Q: The target is the bacterial RNA-binding protein S4: MEPPSSLRVDKWLWAARFFKTRSLAAAACAGGKVDVNDDAAKPARLVRPGDVIKVTLPQGRRRVARVLVLDDRRGSGEAARRLYEDLTPPEPPRIRQARPPLRPPGAGRPTKRERRDIDQLRGR

The starting design is an 85-residue minibinder: DRFDELAEEMRRLVRRNGLDVERHMEIFREGLEALKRAPPSEFFDVQVSYMEALEELGPLSEEVLDEMAKIFMAAIEEIKRRRAQ

Computed backbone of the complex, before any changes:
């Protein structure tokens, strides 16, 4: 079967395992986190072998890849690494732990005020 | 309203996959509140944090994870639409 001559950047990013899901890849593009050949890329932007893709990840991390293969299937991690040449510059300092996280399940429980109101209704 | 529709869509998805409805809906609501406070430049970071919180609840298939991501992305688009007014 003949490989495609161009492919949407969001699908390629997902196939190359830059993002865990197709929708997350599309969200990165829509959020301005993806450049193709130094131009901001919308999810549907078509890419071809030789294009240079830059991805901005949380905590200011950047990945740079030159497209080698257009495959619209998501294979193993090893297969994914064959889709591109990693051009990422030497790693900058990471500040991942300084990022305010989304709160885990405990944050979704009633607040102290809401819990106090429930206790009043029960009469203790 | 659109956030109520998205919350109901998420609840239905969580229920049909046999997942913990209470915990998933609390994480989703927390994610929505974080989006409402965030500048647009941080929407993607909030979405990544939401997806990480989902994984802490337990393993999810890529398909289910993607469906949840789509609902969250729709919430981002609704916030963008409201702020553009």
């Amino acid at each position: 079967m003949e490989p495609p001559s161009s492919l949407r950047v969001d699908k390629w990013l997902w196939a190359a395992r830059f993002f865990k899901t197709r929708s997350l890849a599309a969200a990165a593009c829509a959020g301005g986190k993806v450049d193709v050949n130094d131009d901001a890329a919308k999810p549907a932007r078509l890419v071809r072998p030789g294009d240079v893709i830059k991805v901005t990840l949380p905590q200011g991390r950047r990945r740079v890849a030159r497209v080698l293969v257009l495959d619209d299937r998501r294979g193993s991690g090893e297969a994914a690494r064959r889709l591109y040449e990693d051009l990422t510059p030497p790693e900058p300092p990471r500040i991942r732990q300084a990022r305010p996280p989304l709160r885990p399940p405990g944050a979704g429980r009633p607040t102290k005020r809401e819990r106090r109101d429930i206790d009043q209704l029960r009469g203790r | 309203d659109r956030f109520d529709e998205l919350a109901e869509e998420m609840r239905r998805l969580v229920r049909r996959n046999g997942l913990d409805v209470e915990r998933h809906m609390e994480i989703f609501r927390e994610g929505l509140e974080a989006l409402k406070r965030a500048p647009p430049s941080e929407f993607f970071d909030v979405q990544v944090s939401y997806m990480e919180a989902l994984e802490e609840l337990g393993p999810l298939s890529e398909e289910v994870l993607d469906e949840m991501a789509k609902i969250f992305m729709a919430a981002i688009e609704e916030i963008k639409r409201r702020r553009a007014q």

Where do they meet?

A: Mainly along binder helices 3 and 4. Binder Phe44 sits among target Phe19, Leu24, Ala27, Ala28 and Lys33, while binder Asp66 hydrogen-bonds to the target's Thr21–Ser23 stretch. Target loops around Pro58 and Leu102 flank the site. All structures and binding effects here are computed, and only experiments could confirm them. From here on, residues are the binder's unless marked as the target's.

Q: What does the first step, Arg23Trp/Asp45Phe/Lys70Asn, do?

A: It comes out far behind in the prediction. Originally, Arg23 rests against target Pro105, Asp45 meets target Pro58, and Lys70 grazes target Ser23. The variant cannot be placed reliably, so it is unclear which edit does the damage.

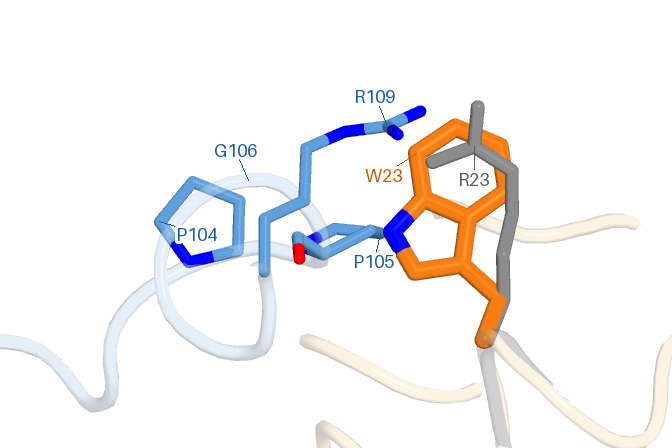
Arg23Trp, with the old side chain gray, the new one orange, and target Pro104, Pro105 and Arg109 blue. In every panel, a dashed line is a polar contact in that particular model; the text follows the consensus of the predictions, so the two can differ.

Q: And Asp45Val/Leu65Thr?

A: This is predicted to impair binding severely. Asp45 and Leu65 normally touch target Pro58 and Thr21, respectively. Both replacements are beta-branched and may strain their helices, but there is no dependable model of the new contacts.

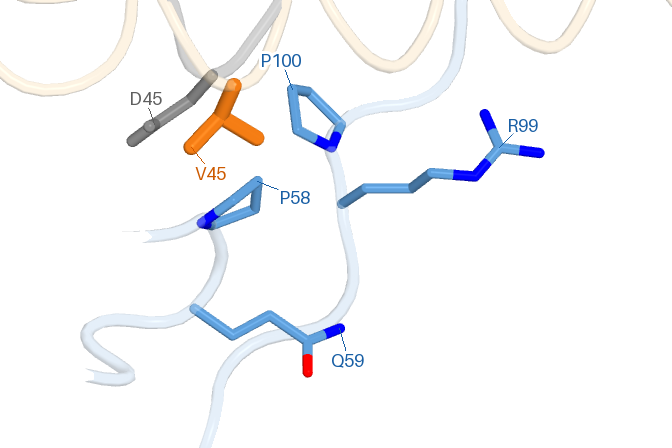
Asp45Val beside target Pro58, Gln59 and Arg99.

Q: How about Ile27Gln/Glu30Asp/Gln47Trp?

A: It falls behind in the prediction, so the start remains the parent sequence. There, Ile27 and Glu30 on helix 2 face the target's Leu102–Pro105 loop, and Gln47 lies against target Leu24. The variant's placement is too uncertain to explain the loss.

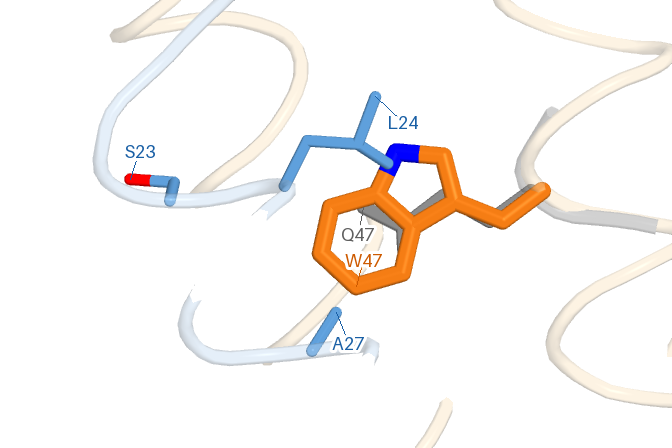
Gln47Trp with target Ser23, Leu24 and Ala27.

Q: What happens with Ser49Tyr/Glu56Arg/Ala69His?

A: It comes out far ahead in the prediction and becomes the parent sequence. Position 49 trades a hydrogen bond to target Arg99 for packing against target Pro58. His69 hydrogen-bonds to target Ser23 and touches target Leu24, where alanine made little contact, while Arg56 only skims the target. Aromatic rings suit proline surfaces, so tyrosine may help, but the binder also moves and no edit can take sole credit.

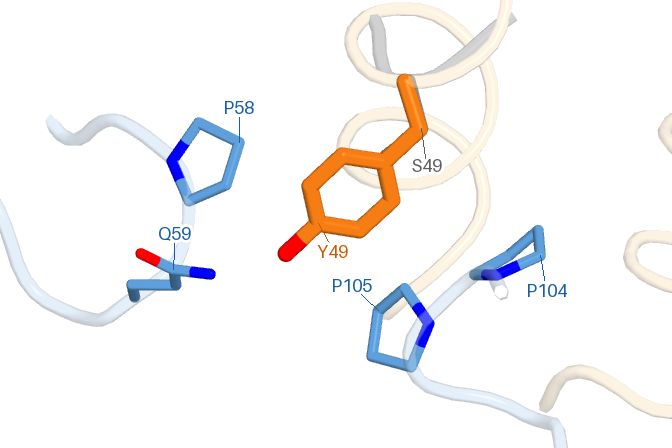
Ser49Tyr with target Pro58, Gln59, Pro104 and Pro105.

Q: What about Ala34Glu/Ala53Arg?

A: The pair is predicted to improve binding and is carried forward. Both alanines brush the target's Leu102–Pro104 stretch, and neither replacement holds a lasting contact, so the cause is unclear. As the binder resettles, Asp45 and Tyr49 leave target Pro58, Asp45 forms a salt bridge with target Lys33, and Met73 reaches target Ala26.

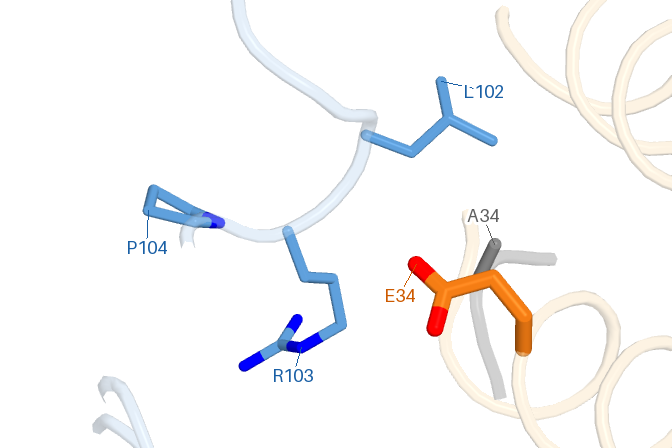
Ala34Glu near target Leu102, Arg103 and Pro104.

Q: And Asp1Ser/Arg15Glu/His69Ala?

A: This step comes out ahead in the prediction, giving a new parent sequence. Positions 1 and 15 stay off the interface. The restored Ala69 fits against target Ser23 and Leu24, whereas histidine by now meets only the latter. Met51 also gains target Leu24, and Ser41 makes a backbone hydrogen bond to target Lys33. Histidine thus seems dispensable in this background.

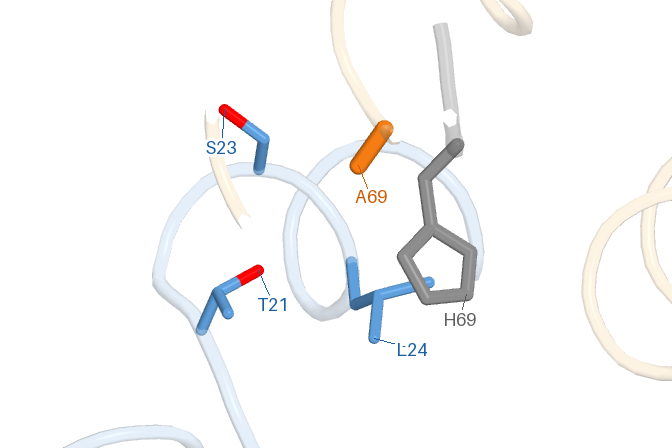
His69Ala facing target Thr21, Ser23 and Leu24.

Q: How does Phe44Trp/Asp66Asn fare?

A: Predicted binding is greatly impaired. Tryptophan keeps phenylalanine's partners and adds target Leu24, but Ser41 and Asp45 lose their bonds to target Lys33. Asn66 holds target Ser23 while losing the hydrogen bond to target Thr21. The larger ring may displace the binder, and a neutral amide may suit the start of the target helix less well, since helix amino ends favor negative charge.

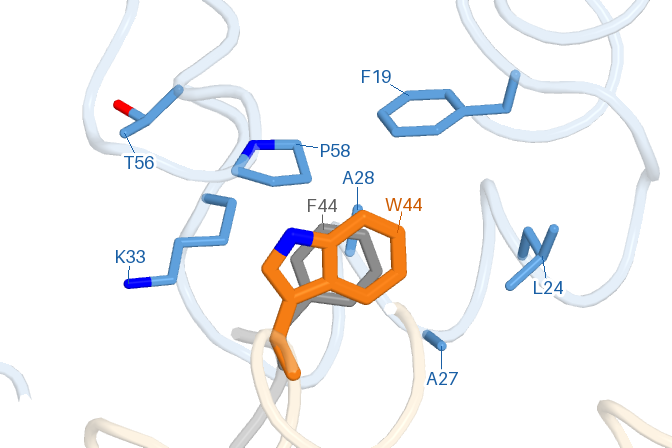
Phe44Trp among target Phe19, Leu24, Ala27, Ala28 and Lys33.

Q: What does Phe44Leu/Glu62Gln give?

A: A variant far behind in the prediction. Leucine retains target Ala27 and Ala28 but misses target Phe19 and Lys33, and the Asp45 salt bridge goes. Gln62 still hydrogen-bonds to target Trp14 and adds the backbone of target Lys20. An underfilled pocket is a plausible cause, though the lost charge at 62 could contribute.

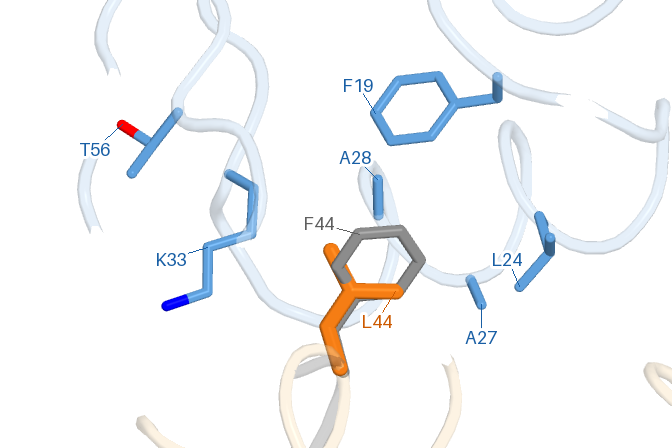
Phe44Leu with target Phe19, Ala27, Ala28 and Lys33.

Q: And Val48Ser/Tyr49Ser/Ala69Gln?

A: These edits are predicted to impair binding sharply. The small, polar serines give up the packing of Val48 on target Pro58 and of Tyr49 on its current partner, target Pro104. Gln69, although longer than alanine, only grazes target Ser23 and Leu24. Loosening these nonpolar contacts together probably accounts for the drop.

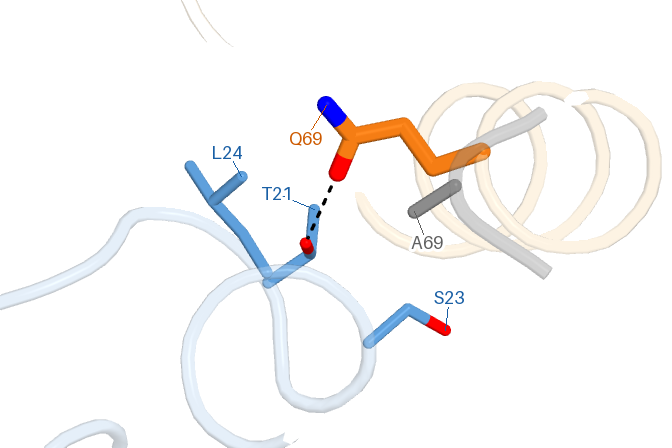
Ala69Gln beside target Thr21, Ser23 and Leu24.

Q: What about Val46Ile/Tyr49Arg, both on helix 3?

A: The prediction puts it far behind. Position 46 has no stable contact either way, while Arg49 loses tyrosine's hold on target Pro104. The Ser41 and Asp45 bonds to target Lys33 also disappear. A flexible, charged chain may be a poor substitute for a flat ring against proline.

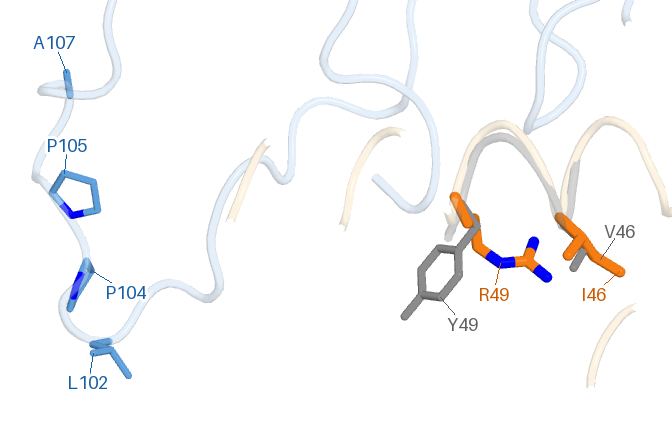
Tyr49Arg and Val46Ile with target Leu102, Pro104 and Pro105.

Q: How does Glu42Tyr/Met51Ile/Glu55Tyr compare?

A: It comes out behind in the prediction. Tyr42 finds a new contact with target Leu102, but Ile51 scarcely reaches target Leu24, which methionine covers, and Tyr55 forfeits the salt bridge to target Lys20. The added packing apparently fails to offset those losses.

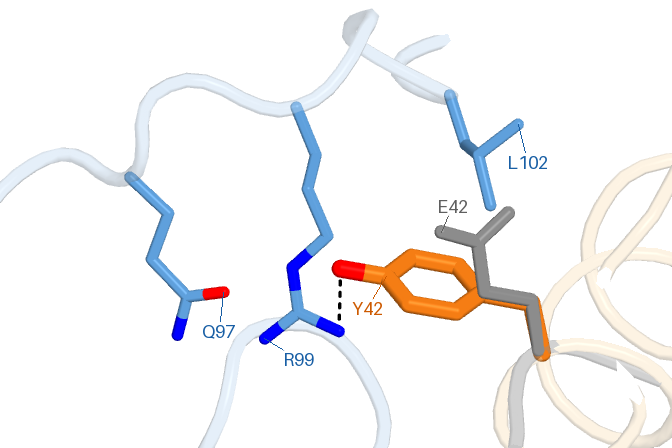
Glu42Tyr near target Gln97, Arg99 and Leu102.

Q: And Ser41Gly/Ala69Ile?

A: It is predicted to impair binding heavily. Gly41 keeps the backbone bond to target Lys33, and Ile69 adds target Thr21 to alanine's partners, so the contacts alone do not explain this. Glycine may loosen helix 3, or branched isoleucine may push helix 4 into a less favorable position.

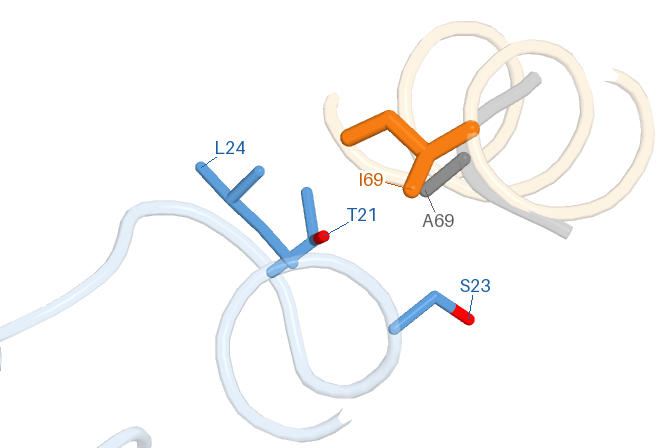
Ala69Ile against target Thr21, Ser23 and Leu24.

Q: What comes of Glu30Arg/Gln47Leu/Tyr49Lys?

A: This step lands behind the parent sequence in the prediction. Position 30 stays clear of the target. Leu47 meets target Leu24 more fully than glutamine does, but Met51 and Ala69 lose that same residue, and Lys49 lets go of target Pro104. The new hydrophobic contact seems to come at the expense of existing ones.

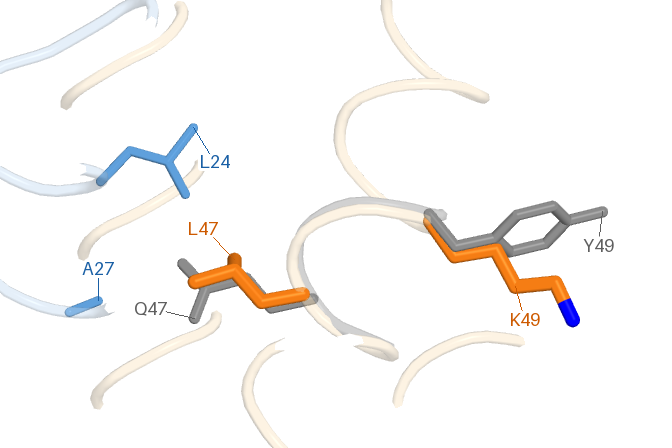
Gln47Leu and Tyr49Lys with target Leu24 and Ala27.

Q: What about Gln47Arg/Glu55Tyr?

A: It comes out far behind in the prediction, with no trustworthy bound arrangement. Judging from the parent sequence, arginine would bring a charge near nonpolar target Leu24 and Ala27, while tyrosine cannot keep the salt bridge from Glu55 to target Lys20. Either could matter.

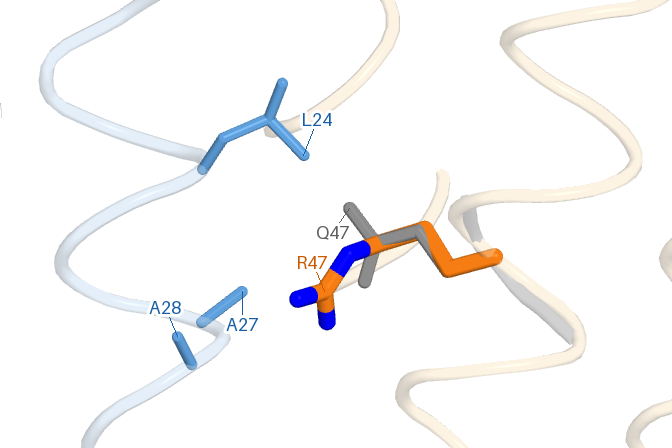
Gln47Arg near target Leu24, Ala27 and Ala28.

Q: And Asp45Tyr/Glu62Arg?

A: Together they are predicted to impair binding. Tyr45 replaces a salt bridge with packing on target Lys33, Leu57 and Pro58, while Val48 loses that proline. Arg62 gives up the hydrogen bond to target Trp14 and sits close to target Arg17 and Arg74, where like charges probably repel.

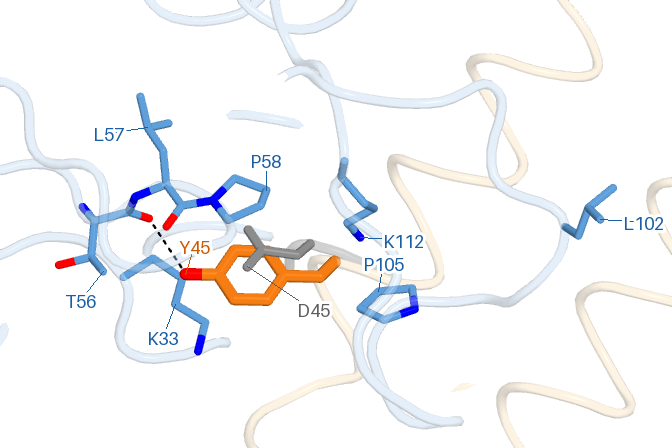
Asp45Tyr with target Lys33, Leu57 and Pro58.

Q: How does Ser41Met/Tyr49Val/Glu62Phe do?

A: It drops far behind in the prediction. The original residues engage target Lys33, Pro104 and Trp14, respectively. Valine lacks tyrosine's ring and phenylalanine cannot reproduce glutamate's hydrogen bond, but these remain possible reasons only, because the variant has no reliable docked model.

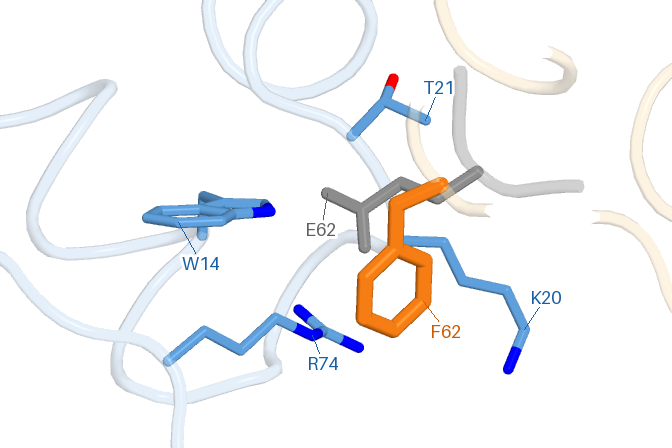
Glu62Phe beside target Trp14, Lys20 and Arg74.

Q: What does Arg37Gln/Phe44Val/Met73Phe do?

A: It is predicted to impair binding greatly. Val44 no longer reaches target Phe19 or Ala27. Phe73 touches only target Ala27, whereas flexible methionine also covers target Ser23 and Ala26. Gln37 merely brushes target Arg109, and Ala69 loses its packing. The fit along the target helix appears to suffer at several points.

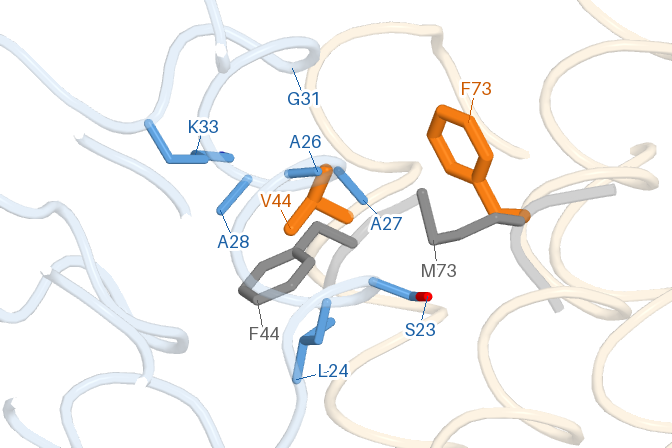
Phe44Val and Met73Phe with target Ser23, Ala26, Ala27, Ala28 and Lys33.

Q: And Glu42Leu/Tyr50Arg?

A: It comes out about level in the prediction, and the parent sequence stays. Neither position holds a steady contact before or after, which may be why such different chemistry is tolerated. Glu55 and Glu62 gain packing on target Lys20 and Trp14 without evident benefit.

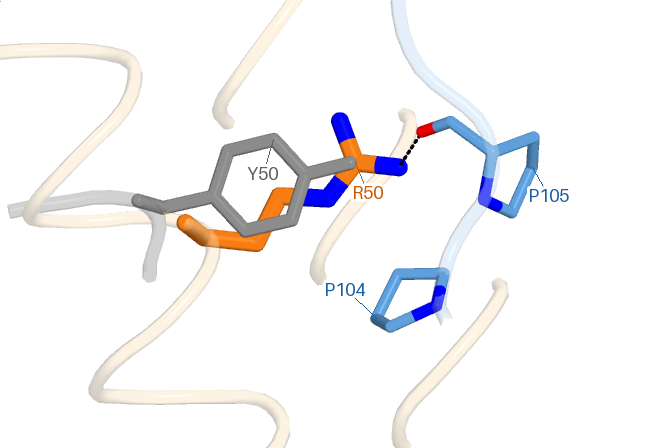
Tyr50Arg near target Pro104 and Pro105.

Q: What about Tyr49Glu/Leu65Met?

A: The prediction leaves it far behind. Met65 settles against target Lys20 and Thr21, which leucine only skims, but Glu49 loses target Pro104 and the Ser41 backbone bond breaks. This again suggests that the ring at 49 matters, without isolating it.

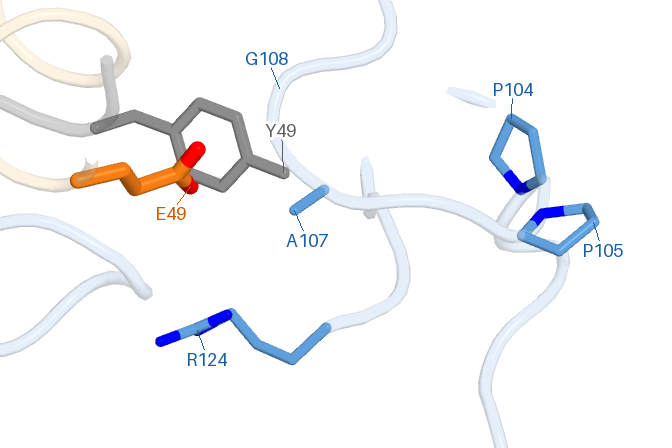
Tyr49Glu with target Pro104, Pro105 and Arg124.

Q: Which design is best overall?

A: The parent sequence from the sixth step, which comes out far ahead of the start in the prediction and has a confidently modelled interface. It carries Asp1Ser/Arg15Glu/Ala34Glu/Ser49Tyr/Ala53Arg/Glu56Arg, with position 69 back at alanine. Of the changed residues, Glu34 and Tyr49 make steady contacts in this model, with target Pro105 and Pro104, respectively.

Its sequence is: SRFDELAEEMRRLVERNGLDVERHMEIFREGLEELKRAPPSEFFDVQVYYMERLERLGPLSEEVLDEMAKIFMAAIEEIKRRRAQ

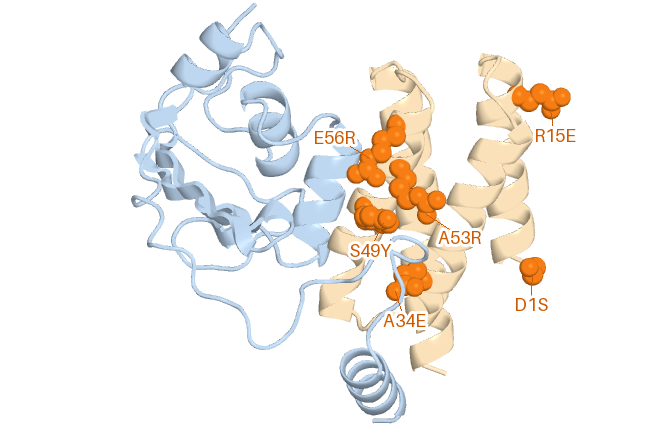
The whole final complex, with the target pale blue, the binder pale orange, and side chains that differ from the start as orange spheres.

Q: So what does this target want from a binder?

A: The predictions favor a close nonpolar fit along the target helix: phenylalanine at 44, methionine at 51 against target Leu24, small alanine at 69, and methionine at 73 over target Ala26 and Ala27. On the loops, they favor Val48 against target Pro58 and an aromatic Tyr49 against target Pro104.

Around that core they favor acidic side chains: Asp45 for target Lys33, Glu55 for target Lys20, Glu62 for target Trp14 and the nearby arginines, and Asp66 for target Thr21 and Ser23. Ser41 adds a backbone hydrogen bond.

They disfavor variants that resize Phe44, remove the ring at 49, put glutamine or isoleucine at 69, or neutralize or reverse those acidic charges. Because the edits come in groups, each preference is an inference. Positions 42 and 50 look more forgiving, but extra contacts, there or elsewhere, do not by themselves mean better predicted binding.